# Designing a minibinder for a DJ-1/PfpI domain-containing protein

The target is a DJ-1/PfpI domain-containing protein from Coriobacteriia.

Target sequence: MENENKERAENMTDTSTNNVEPKGTVVAYLPERFADWEAGLACAELNRPHTGYQVRTMSADGAPRHSIGGLTVTPDLAAGALPDDTRLLILVGGESWPGTSNDAVLPLIDECVARGVPVAALCGACTFLANHGYLDECDHTANARYELDQLAPAYRGHEHFHCVPAIDGGAFITATGAASVEFALLVMARLGVEPWGGPDVWSGAFKRGLFVEE

Starting binder: GKALTAGQMADVQQQIAVVSAKLYELEKDKNAYVRQFEEDVANTSSGKSLDELDAELPPRAKVFFQKKYGYIDQIMALEAELRALQAEYDA

Predicted starting complex, target first:
């Protein structure tokens, strides 16, 4: 029933994605051993045709990336430049953020800050931001305070740290690696994207694991 | 000129098996170590004051992250080696 109604509605009312005002590009940066689960809900909702956004993937050098969960992703972009219409940069978490292998993204983060484009990070990407001074003056979170203390020696933002799943600090939106739902809500809100049923219904379904309450 | 002989293909297959076994053991050891640290953190919080936790946890976290990322570096190196061997075999 629902699939037939959806298909008929799309056939009768869908004149093409050309009727949706283009709003820009969401770039999802993928490190080697990226955390599959972290940004998937956000990207899926932002990439829906009615939003006007398009999600593009990026790696440091344009080469494929291999997730913790065994996925291989061939990215759309290399980190040499952001699309001119970039409206959000997502730094997906993972296990390769310590060290320098993801340093190619640093000029792009600086460009986002200069342009007023939010940068949204999860998990180890929050540690990376912390270690490069980006979180010193804005409200933020990360996997754990002790993780920042050990892995981010340049970090000076302790008075702005909050032990919460995710937080919108303005230029930077940050989340733990366990907060895929909360992260998705914040980036959707920042980009003016309404999830199906509204934020409470949508997030409740994913947190309870039930689309229908009995 | 990268066509492999049957003997060279068998040799690459053997190398794939060796690297795969090393990866299995490293992943197992890393996951056990991470799980042990998580259990130790939970046990450390049991029956202890905030002052005791603040004194004990930072030195243990330092050792933990050094070793965890030591495993991860080795895993990533072997994963790259395995991908190269698989590409050589499939050619």
């Amino acid at each position: 029933m629902e699939n037939e109604n959806k298909e008929r509605a799309e056939n009768m009312t869908d004149t093409s994605t050309n009727n949706v005002e283009p709003k820009g590009t969401v770039v999802a940066y993928l490190p080697e051993r990226f955390a599959d689960w972290e940004a998937g809900l956000a990207c899926a909702e932002l990439n829906r045709p009615h939003t006007g956004y398009q999600v593009r993937t990026m790696s440091a050098d344009g080469a494929p990336r291999h997730s913790i969960g065994g996925l291989t992703v061939t990215p759309d972009l290399a980190a040499g430049a952001l699309p001119d219409d970039t409206r959000l940069l997502i730094l997906v978490g993972g296990e390769s953020w310590p060290g320098t292998s993801n340093d190619a993204v640093l000029p792009l983060i600086d460009e986002c800050v200069a342009r007023g484009v939010p940068v949204a990070a999860l998990c180890g990407a929050c540690t990376f931001l912390a270690n490069h001074g980006y979180l010193d003056e804005c409200d933020h979170t990360a996997n754990a305070r002790y993780e920042l203390d050990q892995l981010a020696p340049a970090y000076r933002g302790h008075e702005h740290f909050h032990c919460v799943p995710a937080i919108d600090g303005g230029a930077f939106i940050t989340a733990t690696g366990a907060a895929s739902v909360e992260f998705a809500l914040l980036v959707m809100a920042r980009l003016g994207v309404e999830p199906w049923g509204g934020p409470d219904v949508w997030s409740g379904a994913f947190k309870r694991g039930l689309f229908v309450e009995e | 000129g990268k066509a492999l002989t049957a003997g060279q293909m068998a040799d690459v297959q053997q190398q794939i098996a060796v690297v795969s076994a090393k990866l299995y053991e490293l992943e197992k050891d890393k996951n056990a170590y991470v799980r042990q640290f998580e259990e130790d953190v939970a046990n450390t919080s049991s029956g202890k004051s905030l002052d005791e936790l603040d004194a004990e946890l930072p030195p243990r976290a330092k050792v933990f992250f050094q070793k965890k990322y030591g495993y991860i570096d080795q895993i990533m190196a072997l994963e790259a080696e395995l991908r190269a061997l698989q590409a050589e075999y499939d050619a």

All structures and binding effects described here are model predictions, and none is an experimental measurement.

## 1. R35K

Does R35K damage binding to the target? It doesn't; predicted binding is stable. Neither arginine nor lysine at this site in the binder's first helix keeps contact with the target, and the charge stays positive. The starting design remains the current lead.

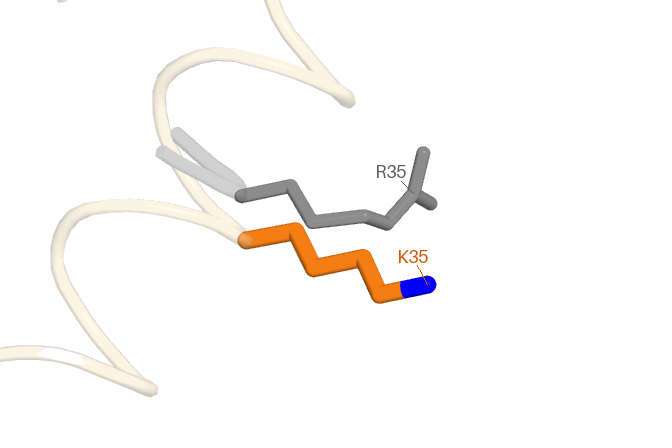
R35K, with no target residue near enough to draw; close-ups show old side chains in gray, new ones in orange and target residues in blue. Dashes in these pictures mark polar contacts in a single prediction; the discussion ignores those that don't recur across predictions.

## 2. P58R/F65W/E79Q

How does P58R/F65W/E79Q compare with the current lead in affinity? It is predicted to fall short. All three sites lie in the binder's second helix. Pro58 only grazes the target's Gln150, whereas Arg58 forms a backbone hydrogen bond with it and a salt bridge with the target's Asp149. Elsewhere, the binder's Asp51 pairs with the target's Arg145, while its Asp54 nears the like-charged Asp149.

Phe65 rests against the target's Tyr146, Glu147, Gln150 and Leu151, but the bulkier tryptophan loses Tyr146. Neutral Gln79 gives up Glu79's salt bridge to the target's Arg33. These losses may outweigh the gains, though no single mutation can be blamed. None is kept.

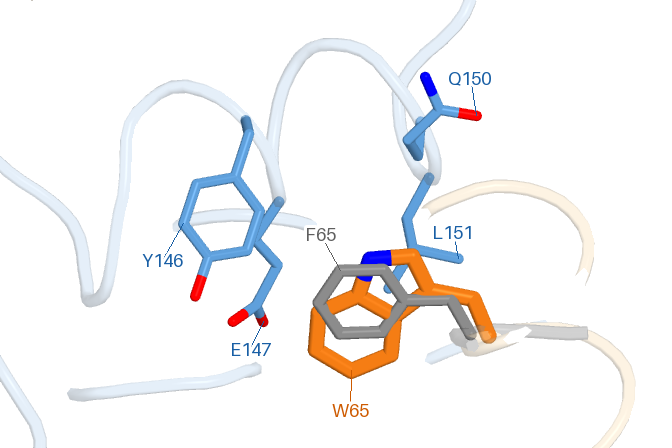
F65W beside the target's Tyr146, Glu147, Gln150 and Leu151.

## 3. L23R

What would you expect L23R to do to binding, if anything? The model says it strengthens it. Leu23, in the binder's first helix, has no lasting contact with the target. Arg23 comes near the target's Arg33, a pairing of like charges that would normally be unfavorable, so the contacts do not explain the gain. This design becomes the current lead.

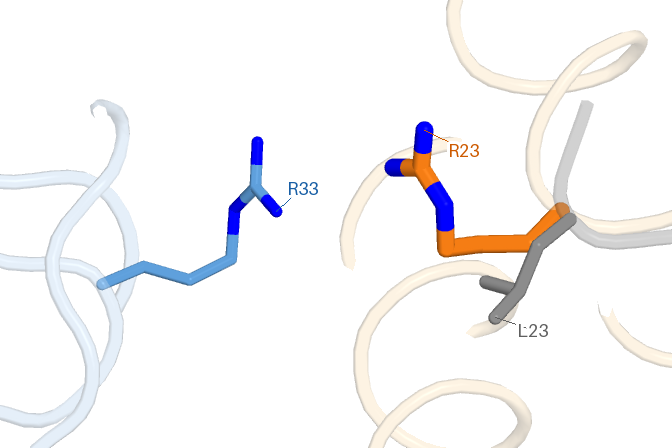
L23R beside the target's Arg33.

## 4. K30F

If I introduce K30F, does binding go down? Yes, predicted binding drops. Lys30, in the binder's first helix, sits near the target's Arg33 and forms a salt bridge with its Glu95. Phenylalanine removes both the repulsion and the bridge, and only brushes Glu95. In this design, the ring seems to find nothing to make up for the lost charge pair. Lys30 stays.

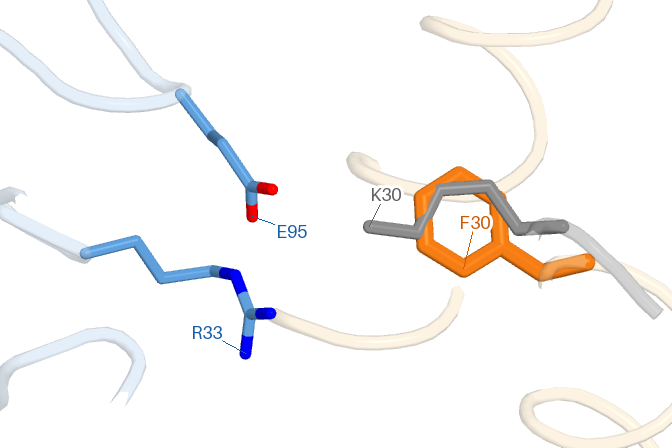
K30F with the target's Arg33 and Glu95.

## 5. I72V

Does I72V damage the interface? No, binding is predicted to hold. Ile72, in the binder's second helix, lies against the target's Glu95, and valine does the same. Isoleucine's extra carbon therefore seems dispensable, but the current lead is unchanged.

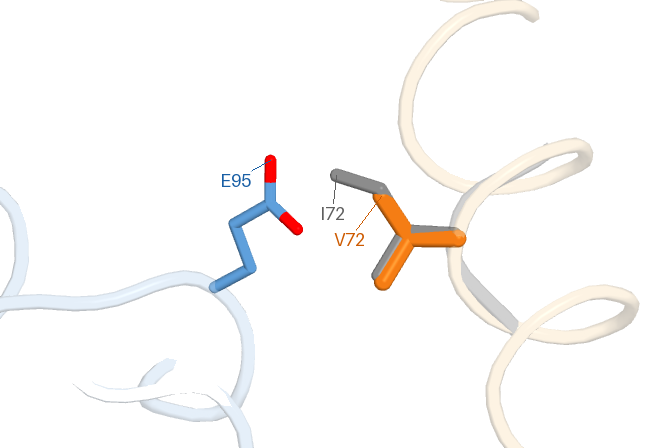
I72V next to the target's Glu95.

## 6. Q13R/T44S/P58Q

Does Q13R/T44S/P58Q bind better or worse than the current lead? Better; computed binding improves. Binder positions 13, in the first helix, and 44, in a loop, stay out of contact before and after. Pro58 in the current lead has a backbone hydrogen bond with the target's Gln150, while Gln58 hydrogen-bonds to both Gln150 and Asp149. Its amide can donate and accept hydrogen bonds, which suits this polar patch.

The binder's Leu50 also settles against the target's Arg145 and Phe161, and its Asp51 forms a salt bridge with Arg145. Gln58 is a plausible contributor, but its effect is not isolated. All three mutations are carried forward.

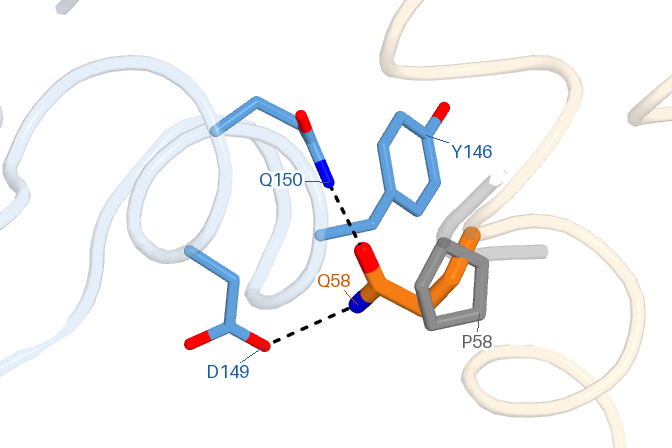
P58Q with the target's Tyr146, Asp149 and Gln150.

## 7. E79N

Does E79N harm binding? It does; predicted binding suffers. The binder's Glu79 forms a salt bridge with the target's Arg33, despite lying near the target's Glu32. Shorter, uncharged asparagine hardly reaches Arg33, and the binder's Arg23 is no longer close to that residue either.

The salt bridge appears to be worth more than the repulsion from Glu32 costs, which also fits the result with Gln79 in design 2. Glu79 stays.

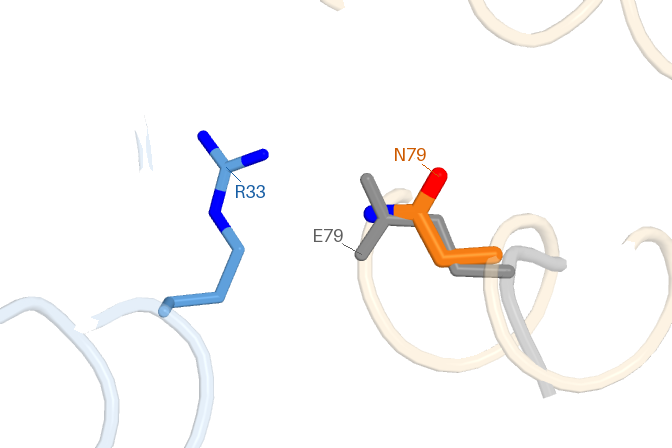
E79N near the target's Arg33.

## 8. L57M/Q58M/Y69L

How does L57M/Q58M/Y69L compare with the current lead? Its predicted affinity is a close match. In the binder's second helix, Met57 touches the target's Tyr146 just as leucine does. Met58 trades glutamine's hydrogen bonds for simple contact with the target's Asp149. Tyr69 reaches the target's Glu95, Pro98 and Leu151, whereas the smaller Leu69 retains only Pro98.

Either the lost contacts matter little or the mutations offset one another. They are not carried forward.

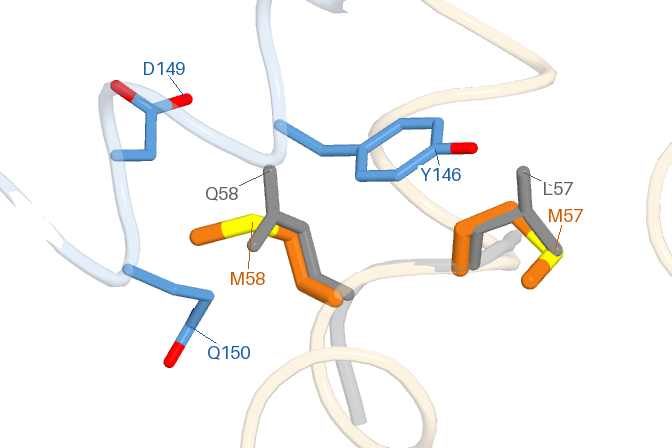
Q58M and L57M with the target's Tyr146, Asp149 and Gln150.

## 9. I75L/A80E

What should I75L/A80E do to the strength of binding? Probably nothing, according to the model. In the binder's second helix, isoleucine and leucine at 75 both just skim the target's Arg33, and neither alanine nor glutamate at 80 engages the target. The binder's Leu50 loses contact with the target's Arg145 at no evident cost. The current lead stands.

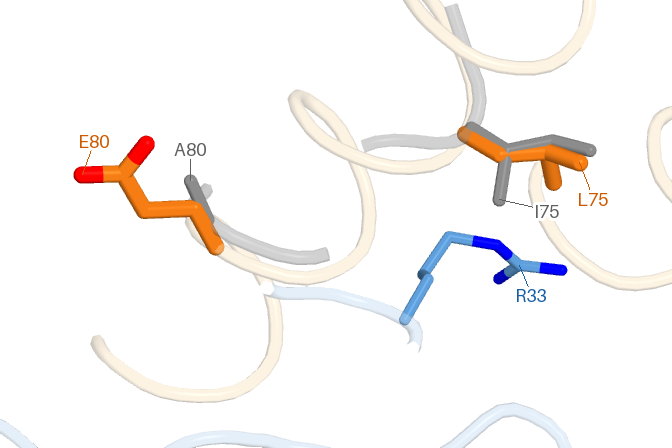
I75L and A80E with the target's Arg33.

## 10. T5I/K30F

If I introduce T5I/K30F, does binding go down? No, it is predicted to go up. Position 5, in the binder's first helix, is out of contact with either side chain. Phe30 again gives up lysine's salt bridge to the target's Glu95 and its proximity to Arg33, but now lies against the target's Tyr146, a suitable partner for an aromatic ring.

The surrounding contacts rearrange. The binder's Arg23 takes over the bridge to Glu95, and its Val34 meets Tyr146 while Phe37 leaves it. The binder's Glu27 loses its bridge to Arg33, and its Leu50 parts from the target's Arg145.

Unlike in design 4, the ring has a partner and Glu95 has a replacement charge, which may explain the reversal. Whether T5I or the mutations from design 6 enable this is unresolved. Both new mutations join the current lead.

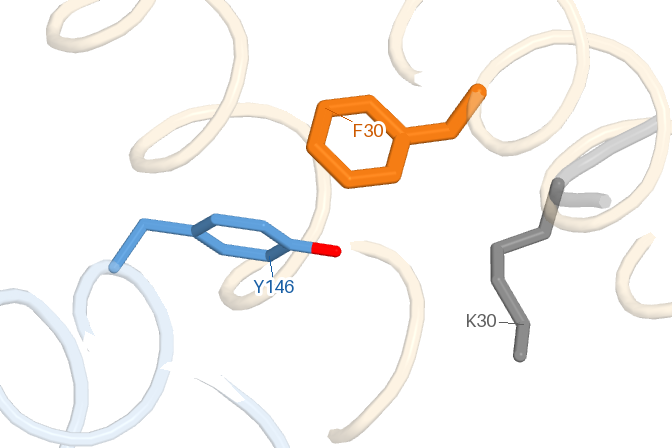
K30F beside the target's Tyr146, with the old binder overlaid on the new pose.

## 11. F65H

Does F65H damage the interface? Yes, binding is predicted to suffer. The binder's His65 touches the same target residues as Phe65: Tyr146, Glu147, Gln150 and Leu151. The contacts alone thus offer no explanation, but a smaller, more polar ring probably buries less favorably against this helical patch. Phe65 stays.

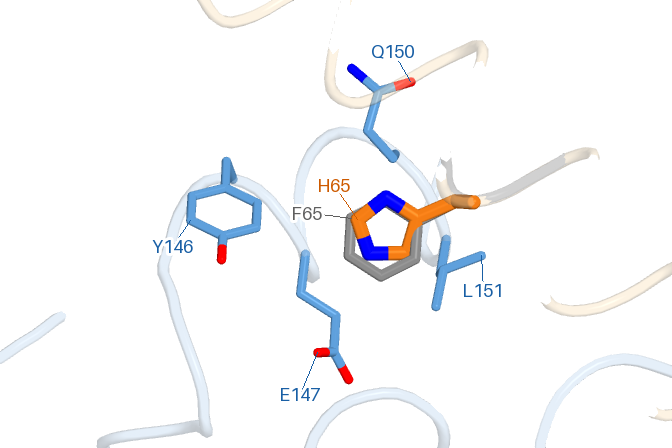
F65H with the target's Tyr146, Glu147, Gln150 and Leu151.

## 12. E38Q

Does E38Q bind better or worse than the current lead? Neither; predicted binding is about the same. Position 38, in the binder's first helix, does not engage the target with or without its charge.

Elsewhere, the binder's Asp51 pairs with the target's Arg145, its Gln58 hydrogen-bonds to the target's Asp149, and its Asp54 nears that same acid. The binder's Ala61 leaves the target's Gln150. These shifts have no clear net effect, and the mutation is not kept.

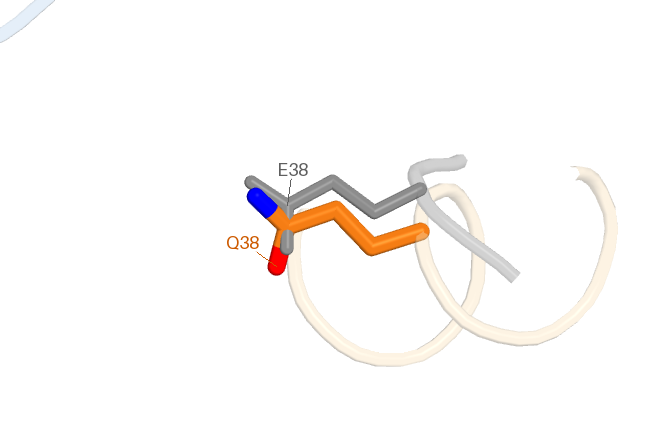
E38Q, with no target residue near enough to draw.

## 13. A21M/K48V/I72V

Does A21M/K48V/I72V impair binding? It doesn't; computed binding is steady. Binder positions 21, in the first helix, and 48, in a loop, remain out of contact. Val72 preserves the contact with the target's Glu95, as in design 5.

The binder's Gln58 gains a hydrogen bond to the target's Asp149, while its Val34, Ala61 and Glu79 move away from the target's Tyr146, Gln150 and Glu32, respectively. The current lead is retained.

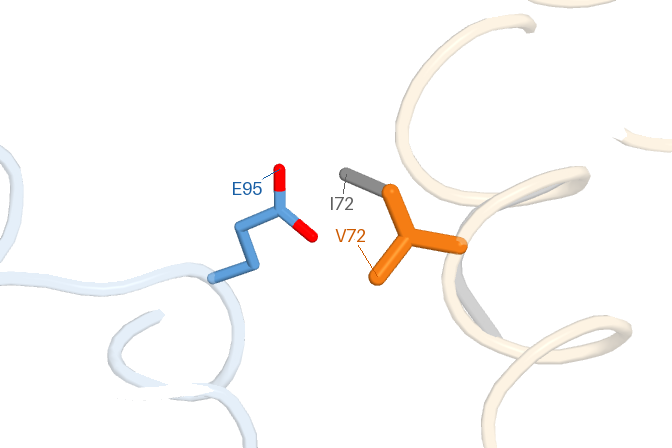
I72V against the target's Glu95.

## 14. Q58H

How does Q58H compare with the current lead in affinity? The predictions are closely matched. The binder's Gln58 hydrogen-bonds to the target's Gln150. His58 makes a backbone hydrogen bond with that residue and rests against the target's Asp149, while the binder's Tyr69 picks up the target's Glu95. Glutamine does not seem uniquely suited here, but it stays.

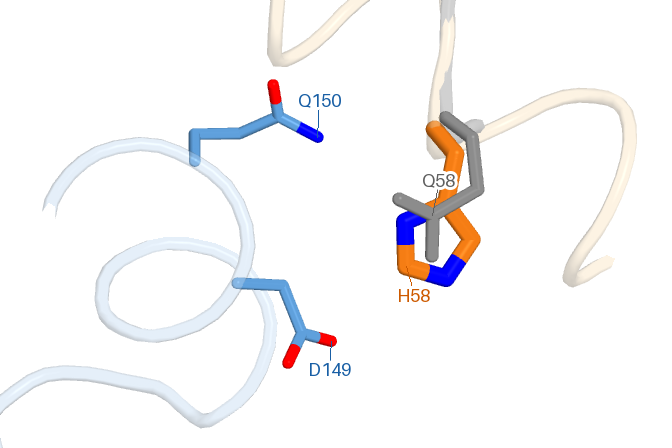
Q58H with the target's Asp149 and Gln150.

## 15. F37Y/G47S

What would you expect F37Y/G47S to do to binding? The model expects essentially no change. The binder's Phe37 has been off the target since design 10, and the added hydroxyl does not restore contact. Loop position 47 is likewise uninvolved as glycine or serine. The binder's Tyr69 gains contact with the target's Glu95 without clear benefit, and neither mutation is kept.

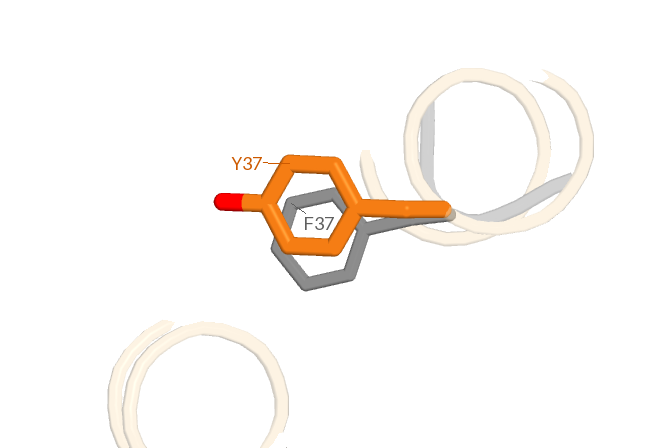
F37Y, with no target residue near enough to draw.

## What the predictions favor

The best overall is design 10, which carries T5I/Q13R/L23R/K30F/T44S/P58Q. It is predicted to bind far better than the starting binder, and its interface is modelled with confidence.

Final binder: GKALIAGQMADVRQQIAVVSAKRYELEKDFNAYVRQFEEDVANSSSGKSLDELDAELQPRAKVFFQKKYGYIDQIMALEAELRALQAEYDA

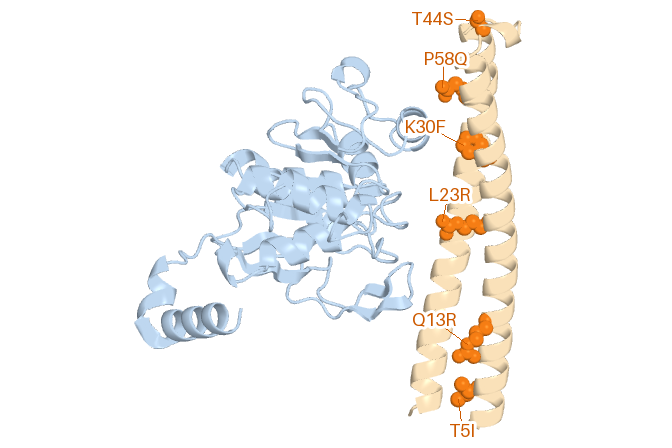
The final complex, with the target in pale blue, the binder in pale orange and side chains that differ from the start as orange spheres.

At the target's helical patch from Tyr146 to Leu151, the predictions favor hydrophobic cover. The binder's Phe30, Val34, Leu57 and Phe65 gather around Tyr146, while its Ala61 meets Gln150. Position 58 hydrogen-bonds to Gln150 and accepts glutamine or histidine.

Along the target's loops, the binder's Tyr69 covers Pro98, a branched hydrophobic residue at 72 meets Glu95, and Met76 lies against Arg33 and Ser96. The charged residues favor opposite partners: binder Arg23 for target Glu95, binder Glu79 for target Arg33, and binder Arg83 for target Glu32, with Arg83 also touching the target's His66.

The predictions argue against neutralizing Glu79 or replacing Phe65 with histidine, and tryptophan at 65 is suspect though never tested alone. Phenylalanine at 30 is favored only in the setting where it reaches the target's Tyr146 and another positive side chain pairs with Glu95.